# Mutations in a minibinder against a metal ABC transporter ATPase

The target is a metal ABC transporter ATPase from Paraburkholderia phenazinium.

Target sequence: MGIHMQITYVGFAGSAQIESAAAVQFVRLERFGHAIAGCHLAIEALRERPALLARVSAASADAIGGMFGPRLLFDARLDLIARDGDLVPVEHCMHADPNVAVRTAFDKAERQLECGAVGARH

Starting minibinder sequence: ESVVEELLEKRIKEGGRDIDIKVIKLKNGVKVIRVTGPDFSLEVPLPKGSKERSIRNAEKMAKRYYPRDKELAEFLIKKHKELIKEIFQ

Predicted starting complex, target first:
């Protein structure tokens, strides 16, 4: 019983390395094909702008970002597609390393599925 | 991807964008609509027998996938709603 995965990159072009990491993690979900039809993974690159900088002048916030370069955070959002077609979101994960963000999202999905709670939400 | 069959593919130009629309049937019979443009893609599953749940999925996913681009999210919601209504005629 096969399941479907779609990956969407937001704010960056993606990479073969991230795609390979997601494919490795996806194998963990194949054994749950009785409960899900697939999953959809969105990975968004975010330029870190601490909320604290919004309380200083706009010029200072821009200079800090420009001089040190923005730090990238990767937000991995995973949605499971139940066999009836409903979406079951998994708690999303942010990390500076996109491979860690992806792995953590799939860790959470696997735990959710192991508990038999397809409709559980976080 | 274990896609069983592609039910529809349509390419349109809208607002100067080339947009690819696919309706795909998964192995378990669930249909999905995929709308793809130059810098975006959104795939929305269609729960069987429910136009209303399918529209709700489109709204949730567009906002979840493009939370920082309201104009794009609204475009995707509108386009997916149109397609869902056609499928459930």
């Amino acid at each position: 019983m096969g399941i479907h995965m779609q990956i969407t990159y937001v704010g960056f072009a993606g990479s073969a390395q991230i795609e390979s990491a997601a494919a490795v993690q996806f194998v963990r979900l194949e054994r749950f094909g009785h409960a899900i039809a697939g999953c959809h993974l969105a990975i968004e690159a975010l330029r870190e702008r601490p909320a604290l900088l919004a309380r200083v002048s706009a010029a200072s916030a821009d200079a800090i970002g420009g001089m040190f370069g923005p730090r990238l955070l990767f937000d991995a959002r995973l949605d499971l597609i139940a066999r009836d077609g409903d979406l079951v979101p998994v708690e999303h994960c942010m990390h500076a390393d996109p491979n860690v963000a992806v792995r953590t999202a799939f860790d959470k999905a696997e735990r959710q599925l192991e508990c038999g709670a397809v409709g559980a939400r976080h | 991807e274990s896609v069983v069959e592609e039910l529809l593919e349509k390419r349109i130009k809208e607002g100067g964008r080339d947009i690819d629309i696919k309706v795909i049937k998964l192995k378990n019979g669930v249909k999905v609509i995929r709308v793809t443009g130059p810098d975006f893609s959104l795939e929305v599953p269609l729960p069987k027998g429910s136009k209303e749940r399918s529209i709700r999925n489109a709204e949730k996913m567009a906002k979840r996938y493009y939370p920082r681009d309201k104009e794009l999210a609204e475009f995707l919601i509108k386009k997916h709603k149109e397609l869902i209504k056609e499928i459930f005629q």

All structures and effects described here come from computational prediction, and none has been measured.

## P47A

P47A leaves predicted affinity essentially unchanged. In the parent, binder loop residue Pro47 rests against target Gly85, whereas alanine only grazes the target's Asp84 to Asp86 stretch. Contacts also shift elsewhere, with binder Asn28 moving its hydrogen bond from the backbone of target Arg83 to that of Ala37. The proline's packing appears dispensable, but the mutation offers no advantage and is not kept.

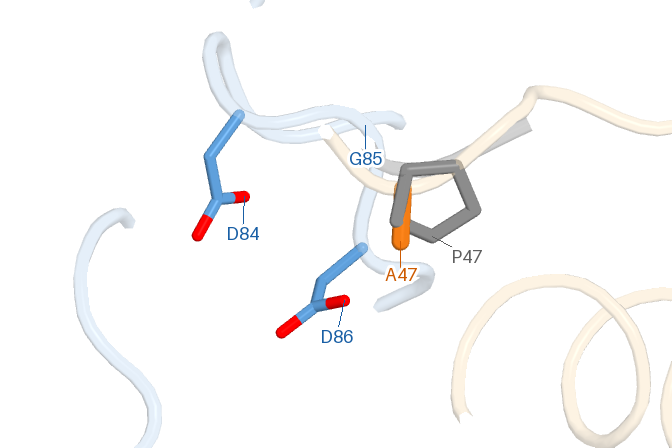
P47A near target Asp84, Gly85 and Asp86, with the old side chain in gray, the new one in orange and target residues in blue. These views use one predicted model apiece and draw its polar contacts as dashes; some don't hold up in repeat predictions, and the text doesn't count them.

## L26N

L26N is predicted to impair binding severely. Leu26, on the binder's second strand, packs against target His4. Asparagine is similar in size but polar, and the design yields no reliable bound structure. Its amide is probably a poor substitute for the hydrocarbon surface that meets the histidine ring. The parent is retained.

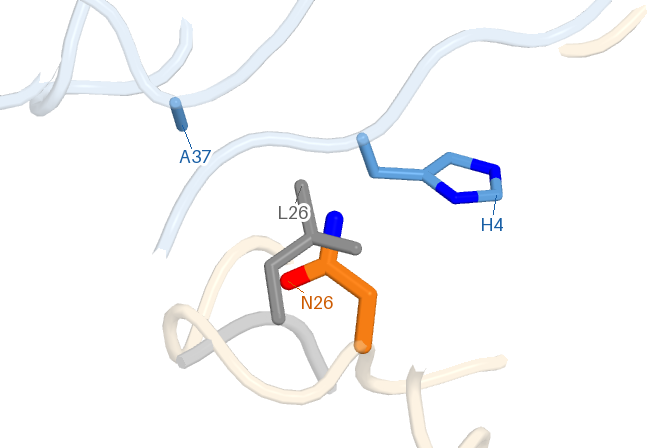
L26N with target His4 and Ala37.

## E43Q

Predicted affinity decreases with E43Q. Glu43, on the binder's fourth strand, hydrogen bonds to target His4 and packs against both His4 and Gln6. The neutral glutamine keeps only the Gln6 contact. Farther away, binder Asn57 loses its hold on target Gly85 and Leu87, so the cost may extend beyond the missing histidine bond. The mutation is dropped.

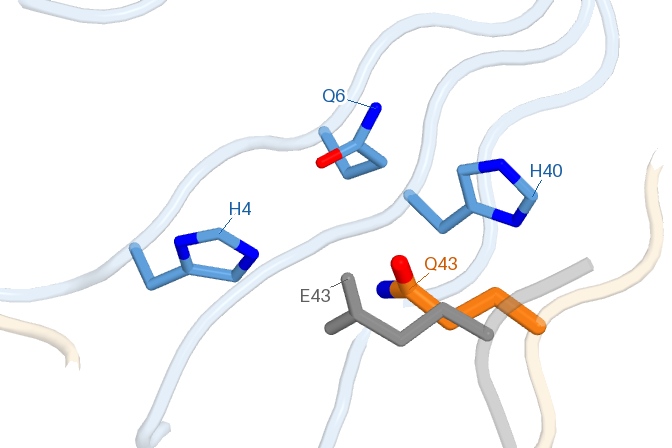
E43Q with target His4, Gln6 and His40.

## R64Y

R64Y brings a large predicted loss and is discarded. Arg64, on the binder's first helix, forms a salt bridge with target Asp79, hydrogen bonds to the backbone of Leu78 and Val90, and lies against Arg77, Asp79 and Pro89. With tyrosine, the complex cannot be modelled with confidence. A rigid, neutral ring is unlikely to reproduce the charge and multiple hydrogen bond donors of arginine.

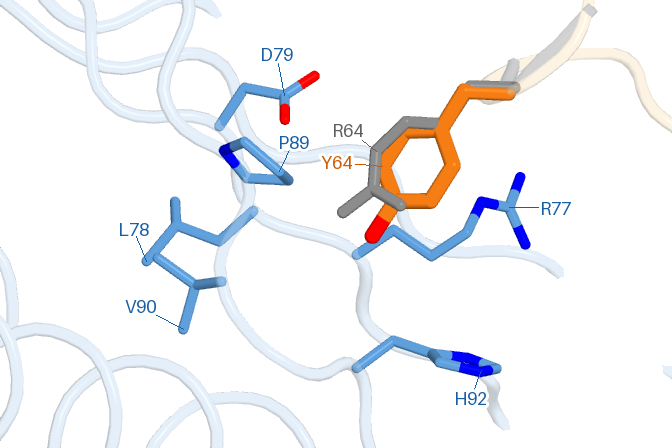
R64Y with target Arg77, Leu78, Asp79, Pro89, Val90 and His92.

## M61F

M61F is predicted to impair binding. Met61, in the same binder helix, packs against target His40 and Leu87, while phenylalanine reaches only Leu87. Both side chains are hydrophobic, so the difference probably lies in shape: flexible methionine can fit against both partners in a way the flat ring does not. The parent stands.

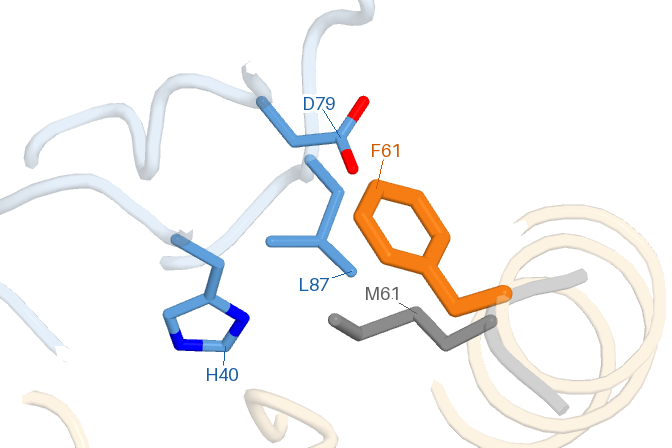
M61F with target His40, Asp79 and Leu87.

## R34K

Predicted affinity holds about level with R34K. Arg34, on the binder's third strand, hydrogen bonds to target Gln6, which the shorter lysine scarcely reaches. That bond seems to contribute little, at least when the positive charge is preserved. The parent keeps its arginine.

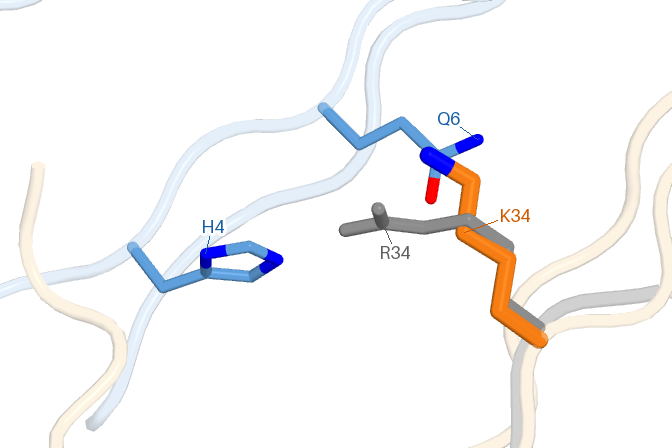
R34K with target His4 and Gln6.

## L26G

With L26G, predicted affinity decreases sharply. Glycine removes the binder side chain that packs on target His4, and no dependable complex emerges. Together with L26N, this suggests that the position needs nonpolar bulk, although glycine may also loosen the binder's strand. The mutation is not carried forward.

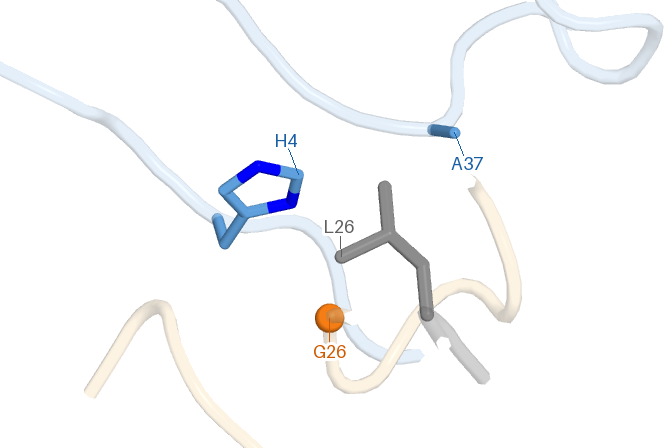
L26G with target His4 and Ala37.

## P45R

A large predicted loss follows P45R. Pro45, on the binder's fourth strand, sits against a hydrophobic patch formed by target Ile81 and Leu87. The arginine design has no well-defined binding mode, plausibly because a long, charged side chain is hard to accommodate where a compact nonpolar ring fits. Proline stays.

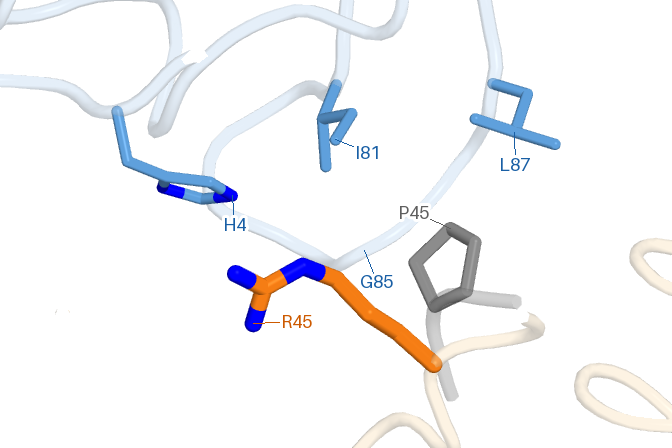
P45R with target His4, Ile81, Gly85 and Leu87.

## R64M

R64M decreases predicted affinity. Binder Met64 keeps the hydrogen bond from its own backbone to target Arg77, but the Asp79 salt bridge, the bonds to Leu78 and Val90, and the side-chain packing all disappear. Methionine is less damaging than tyrosine, perhaps because it is flexible, yet both results point to a need for arginine's charged tip. The parent is unchanged.

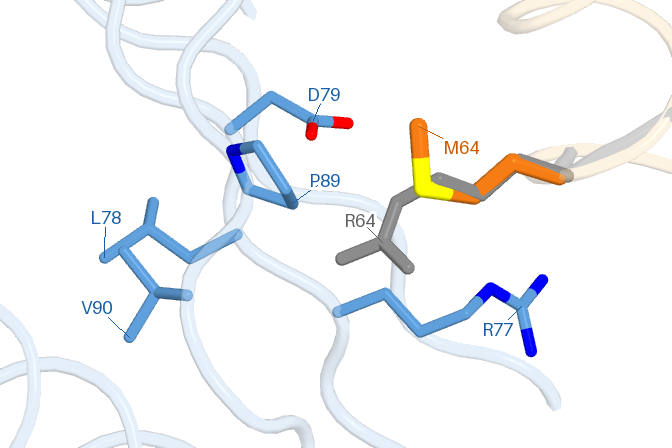
R64M with target Arg77, Leu78, Asp79, Pro89 and Val90.

## S2D, S41D and E43P

Together, S2D, S41D and E43P are predicted to improve binding. On the binder's fourth strand, Ser41 only brushes target Gln6 and Thr8, whereas Asp41 packs on Thr8 and bonds to it through its own backbone. Pro43 gives up the glutamate's contacts with target His4 and Gln6 and settles against His40. Near the binder's N terminus, Asp2 loses the serine's contact with target Gly2 and finds no stable replacement.

Elsewhere, binder Arg34 switches from target Gln6 to the backbone of Ile7, and binder Tyr65 loses packing and a hydrogen bond at target His40. The gain may reflect a better seating of the fourth strand, but it cannot be assigned to one mutation. It does show that the bond from binder Glu43 to target His4 is not essential. This design becomes the parent.

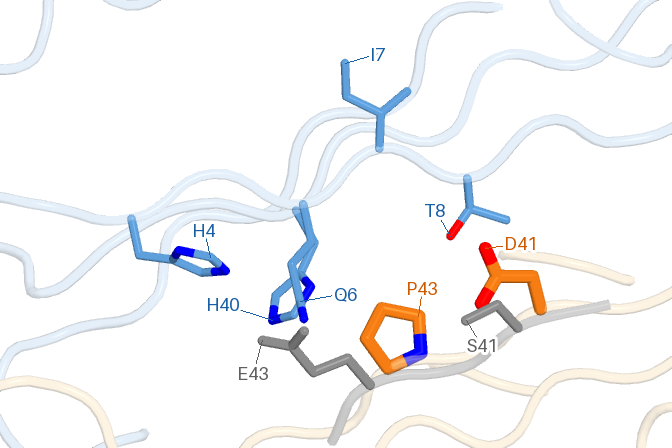
E43P and S41D with target His4, Gln6, Ile7, Thr8 and His40.

## E82R

E82R gives a predicted loss and is set aside. The position lies on the binder's second helix, and neither glutamate nor arginine makes lasting contact with the target. Interface contacts do not explain this result, though the charge reversal could affect the binder's own fold or overall electrostatics.

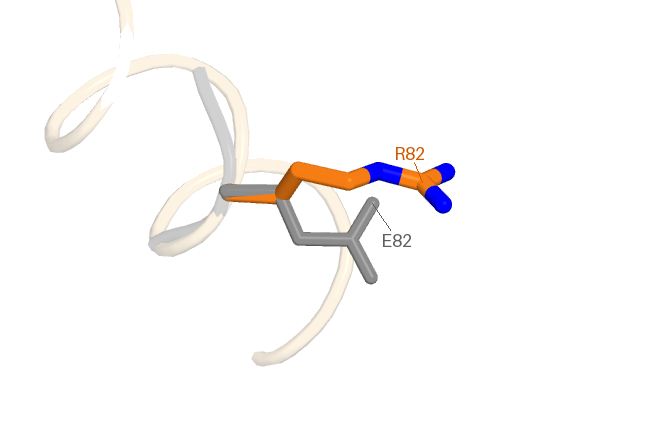
E82R, with no target residue near enough to be drawn.

## V30K, R34L and R53H

The combination of V30K, R34L and R53H is predicted to impair binding greatly. On the parent's third strand, Val30 packs against target Gly85 and Arg34 bonds to the backbone of target Ile7. Arg53, on the binder's first helix, forms salt bridges with target Asp84 and Asp86.

The design gives no trustworthy complex. Lysine puts a charge at a nonpolar contact, leucine has no side-chain hydrogen bond donor, and the shorter, mostly neutral histidine is a weak partner for aspartates. Any of these could contribute, and none of the mutations is kept.

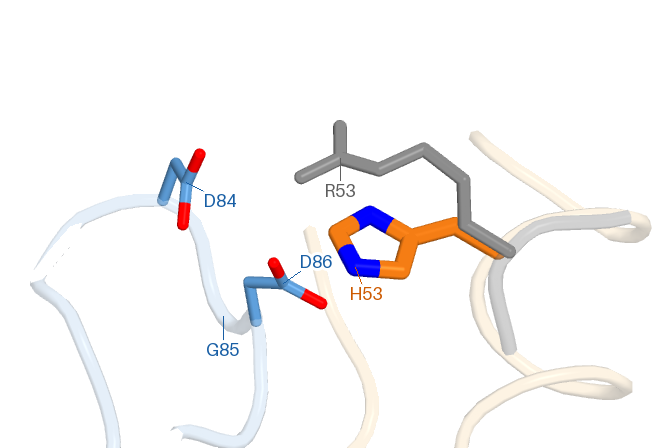
R53H with target Asp84, Gly85 and Asp86.

## P43E, R64M and Y65M

Predicted affinity decreases when P43E, R64M and Y65M are combined. The restored binder Glu43 bonds to target His4 again and packs on Gln6 and His40. Binder Met64 once more retains only its backbone bond to target Arg77. Next to it, Met65 keeps the tyrosine's contacts with target Ala42 and Arg77 but exchanges Thr8 for His40.

R64M alone is unfavorable in the earlier parent, so it is a likely contributor, while the effects of the other two mutations cannot be separated. The parent remains in place.

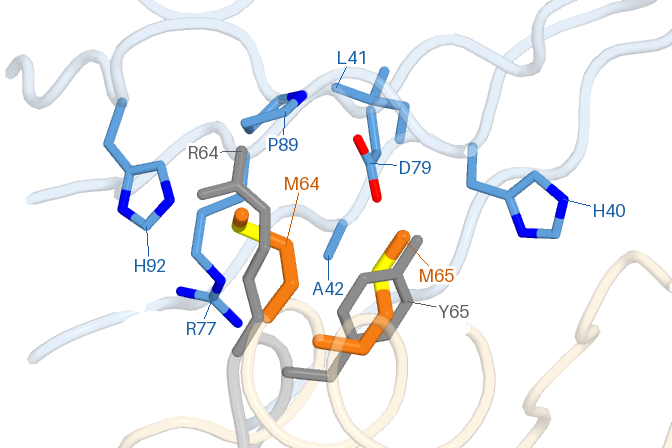
Y65M and R64M with target His40, Leu41, Ala42, Arg77, Asp79, Pro89 and His92.

## I24F

I24F is predicted to impair binding and is not adopted. Ile24, on the binder's second strand, makes only glancing contact with target His4 and Gln6, while phenylalanine packs against Gln6. The added contact does not account for the loss. One possibility is that β-branched isoleucine supports the binder's sheet better.

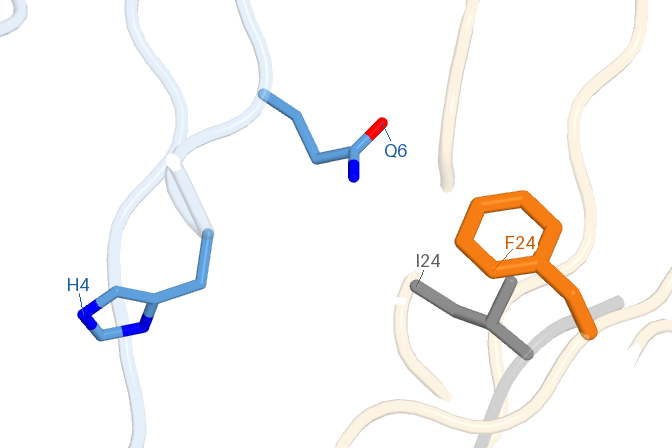
I24F with target His4 and Gln6.

## N57Y

N57Y causes a steep decrease in predicted affinity. Asn57, on the binder's first helix, hydrogen bonds to the backbone of target Gly85 and packs on Leu87. No credible bound structure is obtained with tyrosine, which is probably too large for this close approach and cannot put a donor where the short amide does. Asparagine is retained.

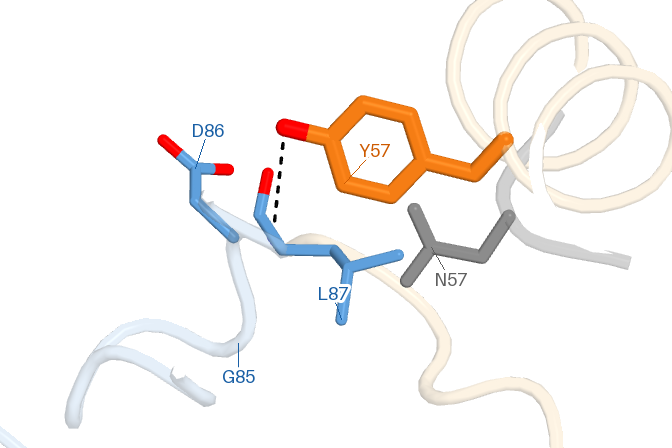
N57Y with target Gly85, Asp86 and Leu87.

## L26Y

The result of L26Y is a predicted loss. Binder Tyr26 preserves the packing on target His4 and adds a hydrogen bond to Gln6. However, binder Asn28 trades target Arg83 for Gly2 and Ala37, binder Val30 leaves target Gly85, and binder Arg34 releases target Ile7. The larger ring appears to shift its neighbors. Tyrosine fares better than asparagine or glycine, consistent with a need for nonpolar bulk, but the parent keeps leucine.

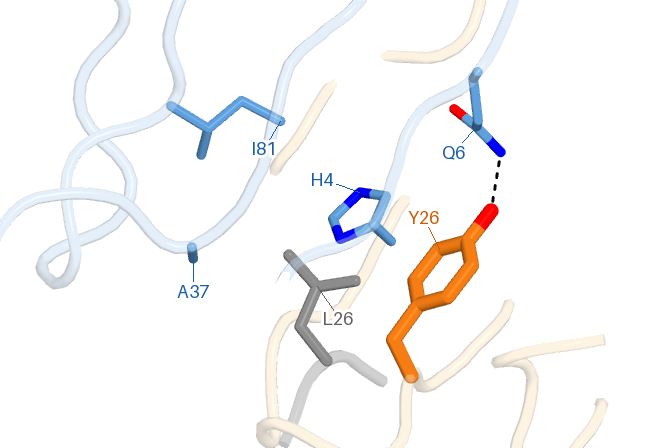
L26Y with target His4, Gln6, Ala37 and Ile81.

## N28G

Predicted affinity increases with N28G. Asn28, in the loop between the binder's second and third strands, uses its side chain to bond to the backbone of target Arg83. Gly28 instead uses its own backbone, bonding to Arg83 and to the backbone of target Gly2.

Binder Asp2 now packs on target His4 and bonds to the backbone of Met5, and binder Leu26 extends its packing to target Gln6. Binder Arg34 loses its bond to target Ile7. Glycine's small size and conformational freedom probably let the loop lie closer to the target's N terminus. This design is the new parent.

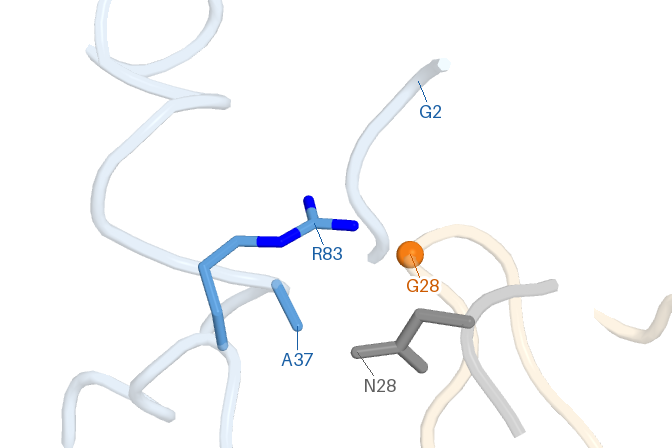
N28G with target Gly2, Ala37 and Arg83, with the old binder superimposed on the new pose.

## L8F

L8F yields a predicted gain and is carried forward. Position 8 lies on the binder's first strand, where neither leucine nor phenylalanine forms a persistent contact with the target. The contacts therefore offer no direct explanation, although the larger ring might improve packing within the binder.

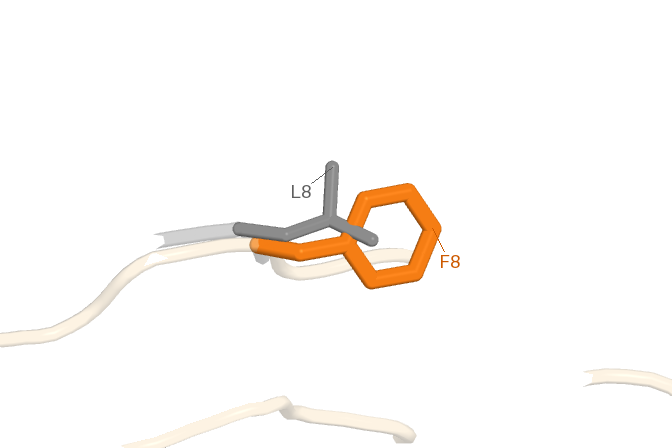
L8F, which has no target residue close enough to appear.

## Final design and interface preferences

The best design carries S2D, L8F, N28G, S41D and E43P. Its predicted binding is much better than that of the starting design, and its interface is modelled with confidence.

Final sequence: EDVVEELFEKRIKEGGRDIDIKVIKLKGGVKVIRVTGPDFDLPVPLPKGSKERSIRNAEKMAKRYYPRDKELAEFLIKKHKELIKEIFQ

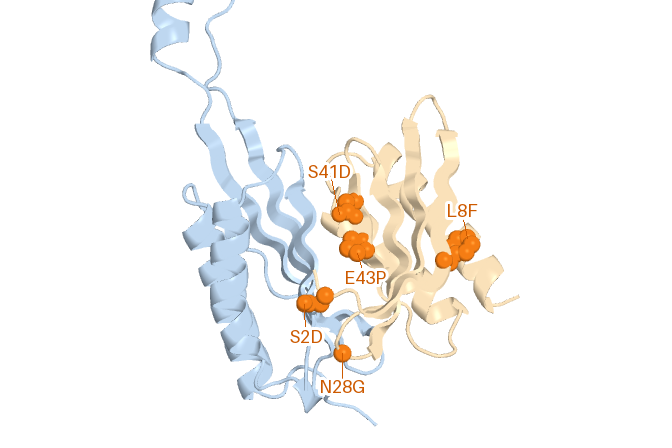
The final complex, with the target in pale blue, the binder in pale orange and side chains that differ from the start as orange spheres.

The predictions favor a binder that covers the target's strands with well-fitted nonpolar side chains. A medium-sized aliphatic residue suits binder position 26, against target His4 and Gln6. Compact proline suits position 45, against target Ile81 and Leu87, and flexible methionine suits position 61, against target His40 and Leu87.

The favored polar anchors are binder Arg64, which engages target Asp79 and the nearby backbone, and the short amide of binder Asn57, at target Gly85. Binder Arg53 complements target Asp84 and Asp86, although its contribution is not tested alone. Glycine is preferred at binder position 28, where the loop bonds to the target through its backbone. Binder Asp2, Asp41 and Pro43 are supported as a set, while positions 34 and 47 tolerate lysine and alanine, respectively.

The predictions argue against aromatic replacements at binder positions 24, 26, 57, 61 and 64, against asparagine or glycine at 26, against arginine at 45, and against removing the charge at 64. An added contact does not by itself mean a predicted gain, and positions away from the interface, such as binder residues 8 and 82, can shift predicted affinity in either direction.